# Nanobody design against Elizabethkingia KefF

The target was the glutathione-regulated potassium-efflux system ancillary protein KefF from Elizabethkingia.

Target sequence: MNKTLVIFAHPYFEYSKANIRLIEAYQNIENVTFRDLYEEYPDFNIAAFKERKRLMVYDTIIFHFPMIWFGMPPLLKLWIDEVFDMKWLSGLDTSPVKGKKAYIVLTAGGSQNAYTHNGIYGNPAEDYIKTLTQSLKINHVSVEDIIIIYNSDQLSDYELDHQCKNIRKLALST

Starting nanobody, numbered sequentially along the chain: DVQLVESGGGLVQPGGSLRLSCAASESISNFRYMAWYRQGPGEQRELVAVIFSRGITYYADSVKGRFTISRDNAKNMVYLLMSNLRPEDTAVYYCNREVYAPWGQGTQVTVSS

All structures and outcomes described here came from computational prediction, and none was measured.

## 1. R32T

With R32T, the modelled interface deteriorated sharply against the starting design, the first baseline. Arg32 in CDR1 had formed salt bridges with the target's Glu14 and Asp36, hydrogen-bonded to its His10 and Pro11 backbone, and contacted its Phe13 and Glu39. The variant could not be placed reliably, probably because threonine lacks the reach and charge for this acidic site.

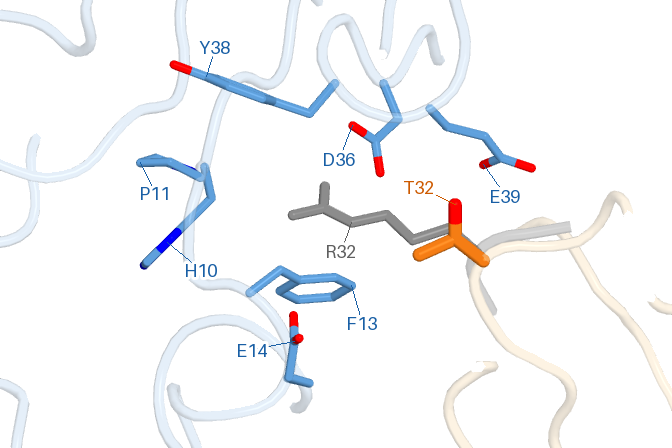
R32T, with the old side chain in gray, the new in orange, and target residues including His10, Glu14, Asp36 and Glu39 in blue. Here and below, any dashes link polar atoms that lie close in one sampled model; the discussion ignores those that don't recur across predictions.

## 2. F52L + I56F

F52L + I56F was computed to be strongly unfavorable. In CDR2, Leu52 kept the phenylalanine's contacts with the target's Phe13 and Glu14 but lost its Ile20. Phe56 met the target's Glu14 and Tyr15, as isoleucine had. Reduced hydrophobic cover may have been the cost, though neither swap was tested alone.

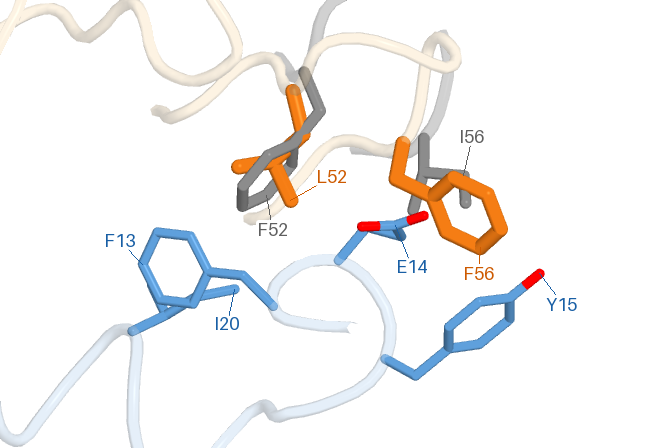
F52L + I56F beside target residues Phe13, Glu14, Tyr15 and Ile20.

## 3. N30S + R97L

The N30S + R97L variant was expected to be a much weaker binder. CDR1 position 30 only grazed the target's Glu39 before and after. In CDR3, Arg97 had formed a salt bridge with that glutamate, while leucine made no lasting contact. The lost charge pair was the likelier cause.

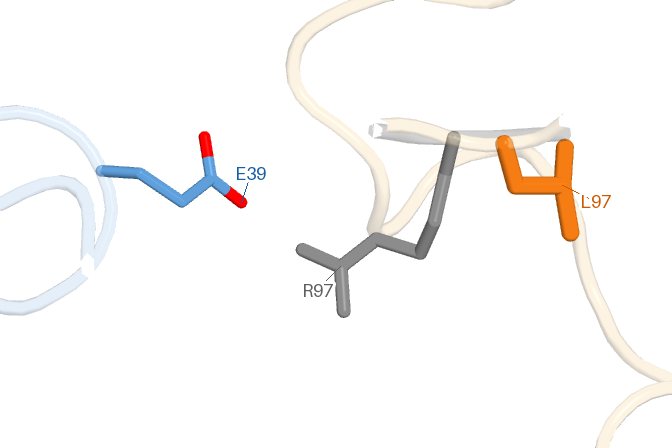
R97L and the target's Glu39.

## 4. E98R

E98R improved the modelled interface and became the baseline. Glu98 in CDR3 had held a negative charge near the target's Asp36 and Glu39, whereas arginine formed salt bridges with the target's Glu39 and Glu40. Replacing repulsion with attraction plausibly explained the gain.

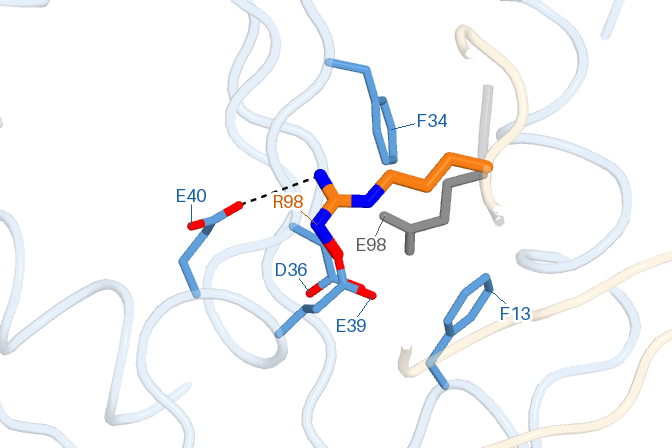
E98R with target residues Asp36, Glu39 and Glu40.

## 5. V50F

V50F was computed to be highly unfavorable, and the baseline stood. Val50 in CDR2 had only brushed the target's Ile20, and phenylalanine lay more fully against it. That added contact did not explain the result, although the bulky ring may have crowded its neighbors.

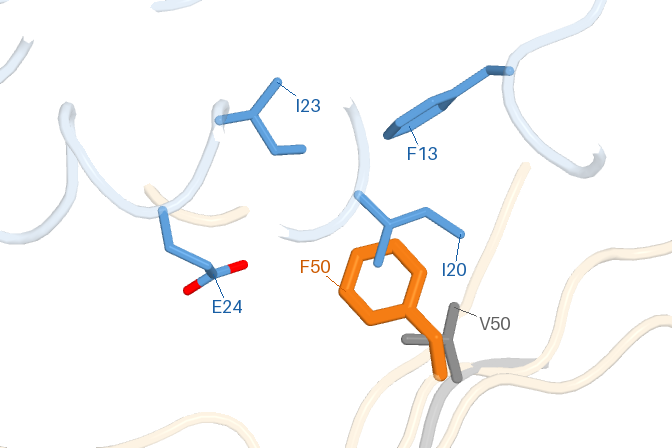
V50F near the target's Phe13, Ile20, Ile23 and Glu24.

## 6. F31R + R32V

Under F31R + R32V, the modelled interface deteriorated greatly. Phe31 in CDR1 had skimmed the target's Glu39, and Arg31 rested against its Pro42 instead. Val32 retained only contact with the target's Glu39, losing the salt bridges and hydrogen bonds. An arginine one position earlier apparently could not stand in for Arg32.

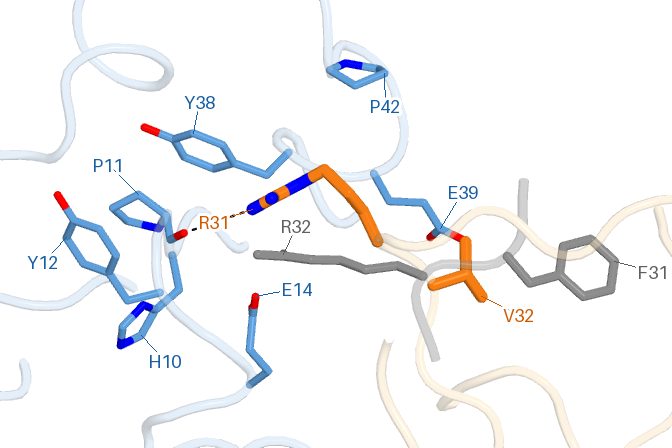
F31R + R32V with the target's His10, Glu14, Glu39 and Pro42.

## 7. V50L

V50L left the modelled interface about as good as before and was not carried forward. Like valine, leucine made only marginal contact with the target's Ile20. The nanobody's Arg98 lost its salt bridge to the target's Glu39 at no evident cost, suggesting that this particular pairing was dispensable.

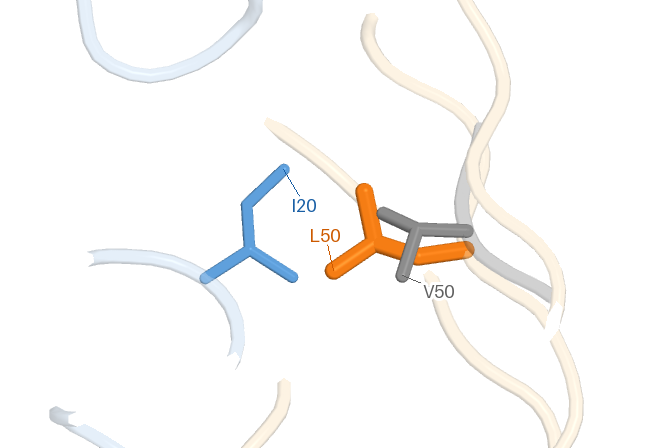
V50L beside the target's Ile20.

## 8. V50A + Y58W

V50A + Y58W gave what was expected to be a weaker binder. Ala50 stayed at the fringe of the target's Ile20. In CDR2, Tyr58 had lain along the target's helical Lys17, Ile20 and Arg21, and tryptophan kept only the latter two. Either a poorer ring fit or space left by alanine could have been responsible.

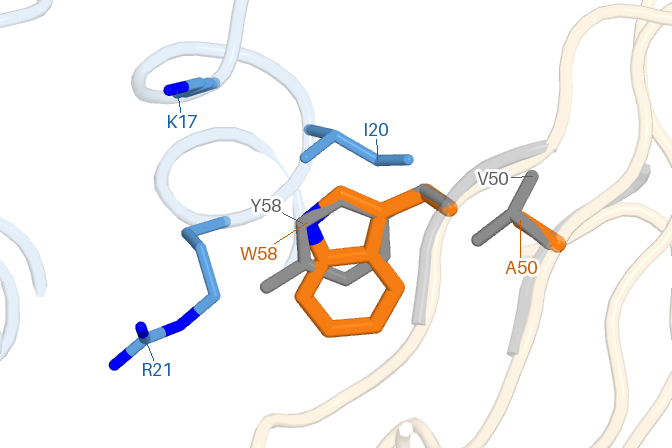
V50A + Y58W with target residues Lys17, Ile20 and Arg21.

## 9. S29T + Y100T

S29T + Y100T was computed to be favorable, and both swaps entered the baseline. CDR1 position 29 had no persistent target contact in either form. Thr100 in CDR3 preserved tyrosine's contact with the target's Phe34 and the hydrogen bond to its backbone, while the nanobody's Val99 regained contact with that residue. A smaller side chain may have let the loop settle, but the swaps were not separated.

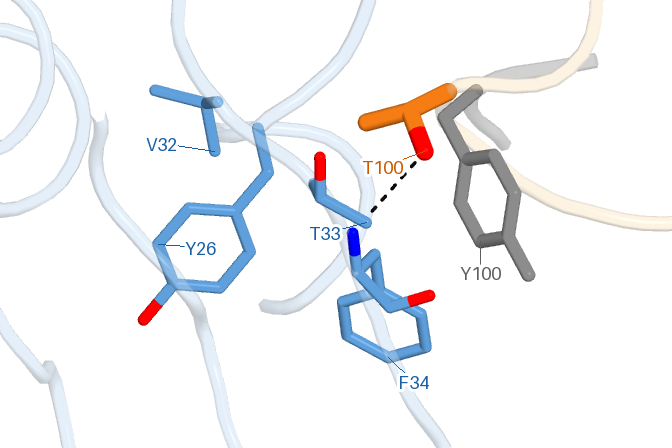
Y100T beside the target's Tyr26, Val32, Thr33 and Phe34.

## 10. R54N + T100N

The modelled interface improved with R54N + T100N, making this variant the baseline. Arg54 in CDR2 had scarcely reached the target's Glu14, whereas asparagine lay against it and formed a hydrogen bond. Asn100 left the target's Phe34 for its Gln27, hydrogen-bonding to that residue and to the backbone of its Asn28, Ile29 and Val32. Framework Tyr37 also gained a hydrogen bond to the target's Gln27.

An amide can both donate and accept hydrogen bonds, which suits exposed backbone. Either asparagine, or both, could have supplied the gain.

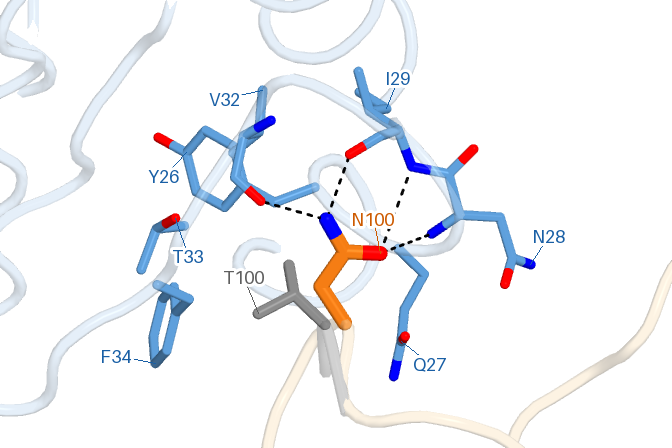
T100N with target residues Gln27, Asn28, Ile29, Val32 and Phe34.

## 11. Y33H + Y58F

Y33H + Y58F was computed to be unfavorable relative to the new baseline. His33 in CDR1 still met the target's Phe13. Phe58 kept tyrosine's contacts with the target's Ile20 and Arg21 and added its Lys17. Neither position lost a partner, so the contacts left the decline unexplained.

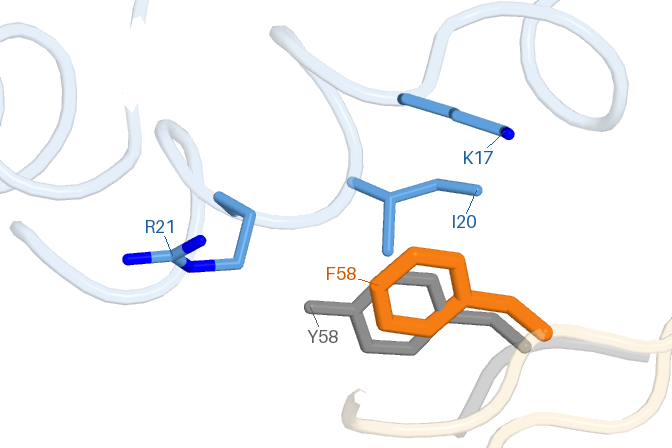
Y58F along the target's Lys17, Ile20 and Arg21.

## 12. Y33V + N100L

A far weaker binder was expected from Y33V + N100L. Val33 remained against the target's Phe13, but Leu100 lost asparagine's hydrogen bonds and only grazed the target's Gln27 and Phe34. Leucine's side chain cannot bond to backbone, a likely liability here, though losing the ring at 33 may also have mattered. New contacts from the nanobody's Arg98, including a salt bridge to the target's Glu24, did not compensate.

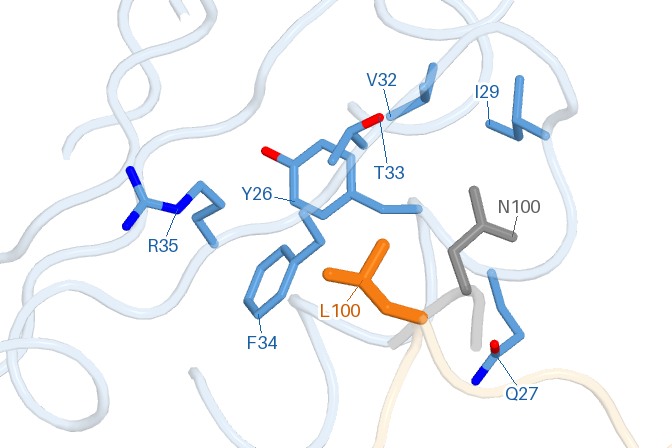
N100L near target residues Gln27, Ile29, Val32 and Phe34.

## 13. V99R

V99R caused the modelled interface to deteriorate. Val99 in CDR3 had nestled among the target's Ile23, Tyr26, Gln27 and Phe34. Arginine kept these partners and added a salt bridge to the target's Glu24, but the nanobody's Tyr37 and Asn100 lost their hydrogen bonds to the target's Gln27. A long, charged side chain seemed to disturb this largely hydrophobic site.

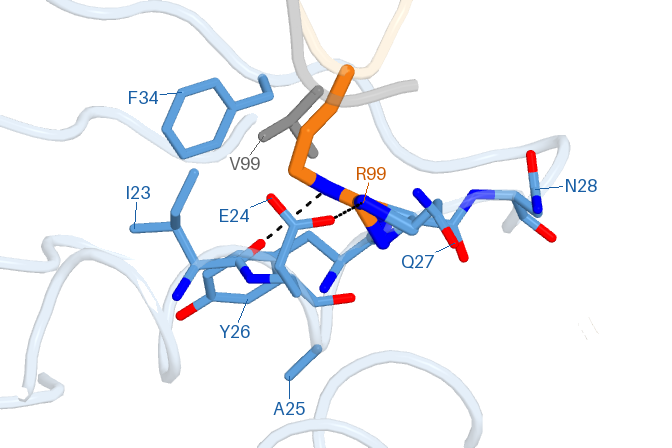
V99R among the target's Ile23, Glu24, Tyr26, Gln27 and Phe34.

## 14. R32Y + N54S

R32Y + N54S was computed to be very unfavorable. Arg32 and Asn54 had both engaged the target's Glu14, and with both replaced the prediction found no dependable binding arrangement. Tyrosine cannot form arginine's salt bridges, which fitted the earlier results at 32, but serine's share remained unknown.

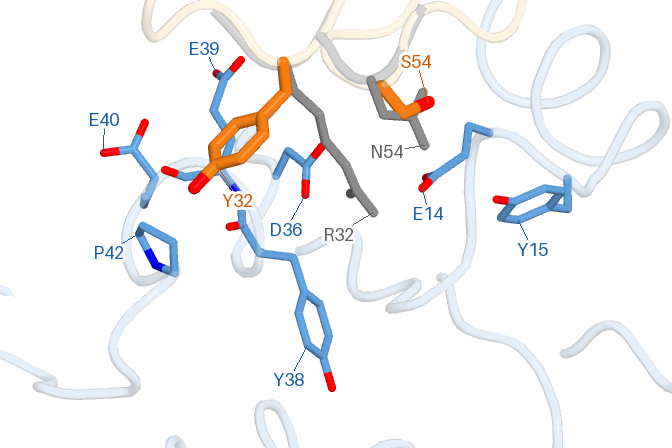
R32Y + N54S laid onto the earlier design's pose, with the target's Glu14, Asp36 and Glu39.

## 15. Y58D + R97V

The modelled interface deteriorated markedly with Y58D + R97V. Asp58 traded tyrosine's contacts with the target's Ile20 and Arg21 for a salt bridge to its Lys17. Val97 lost the salt bridge to the target's Glu39 and found no stable partner, and the nanobody's Asn100 shed some hydrogen bonds. The new charge pair apparently could not offset these losses.

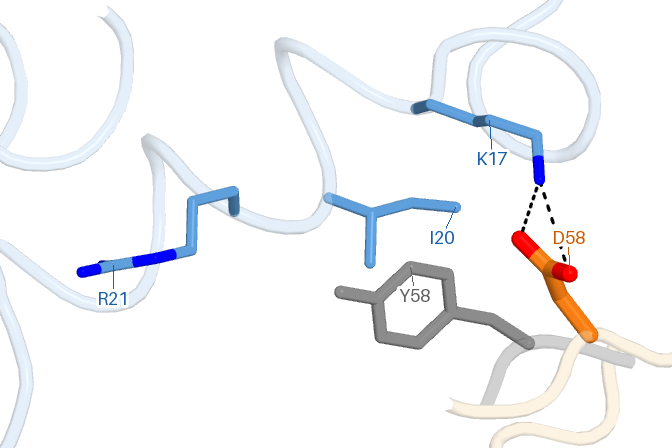
Y58D with target residues Lys17, Ile20 and Arg21.

## 16. R32V + Y33H

R32V + Y33H was expected to bind much more weakly than the baseline. Val32 kept its contact and backbone hydrogen bond with the target's Glu39 but lost the links to its His10, Phe13, Glu14 and Asp36. His33 stayed against the target's Phe13. Every variant lacking Arg32 had fallen steeply, so its removal was probably the main cause.

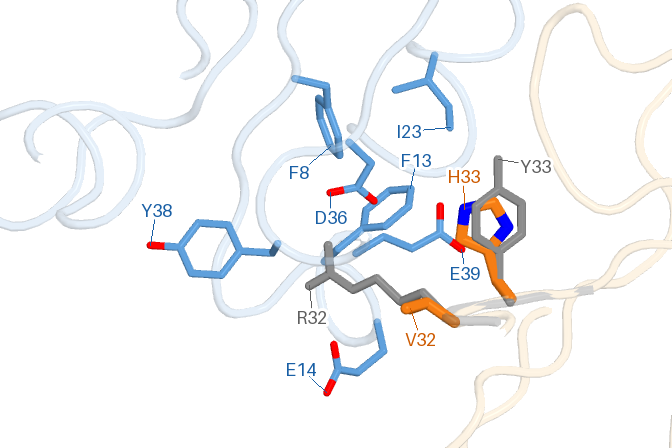
R32V + Y33H beside the target's Phe13, Glu14, Asp36 and Glu39.

## Final design

Variant 10 was the best overall, carrying S29T + R54N + E98R + Y100N relative to the start. It had a confidently modelled interface and was expected to be a much stronger binder than the starting nanobody.

Final sequence: DVQLVESGGGLVQPGGSLRLSCAASESITNFRYMAWYRQGPGEQRELVAVIFSNGITYYADSVKGRFTISRDNAKNMVYLLMSNLRPEDTAVYYCNRRVNAPWGQGTQVTVSS

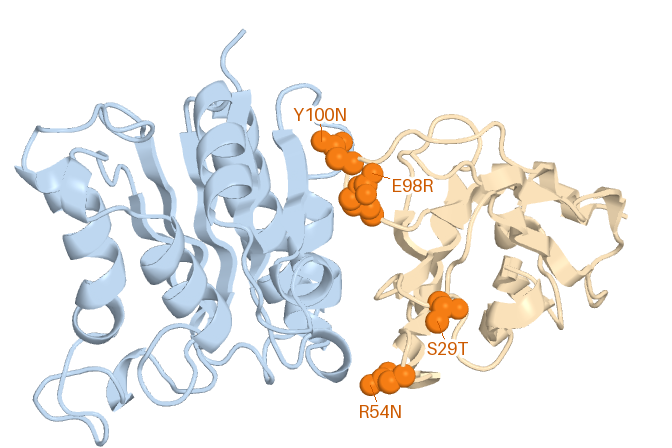
The final complex, with the target in pale blue, the nanobody in pale orange and side chains that differ from the start as orange spheres.

## What the predictions favored

The predictions favored positive charge facing the target's acidic patch: Arg32 for its Glu14 and Asp36, and Arg97 for its Glu39. Arginine also outperformed glutamate at 98. It showed no steady contact in the final model, so relief of repulsion may have mattered most.

Against the target's Phe13, Ile20 and Arg21, the preferred designs retained the aromatic Tyr33, Phe52 and Tyr58, although these were only ever changed in paired swaps. Compact, hydrophobic Val99 suited the target's Ile23, Tyr26 and Phe34. The best design placed small polar amides at 54, by the target's Glu14, and at 100, along the backbone near its Asn28 to Val32. Framework Tyr37, Leu47 and Trp103 met the target's Glu24, Gln27 and Asn28 but went untested.

The results argued against replacing Arg32 or Arg97, or introducing an acid at 98, a bulky ring at 50, arginine at 99 or leucine at 100. An added salt bridge or hydrophobic contact did not by itself ensure a better predicted interface.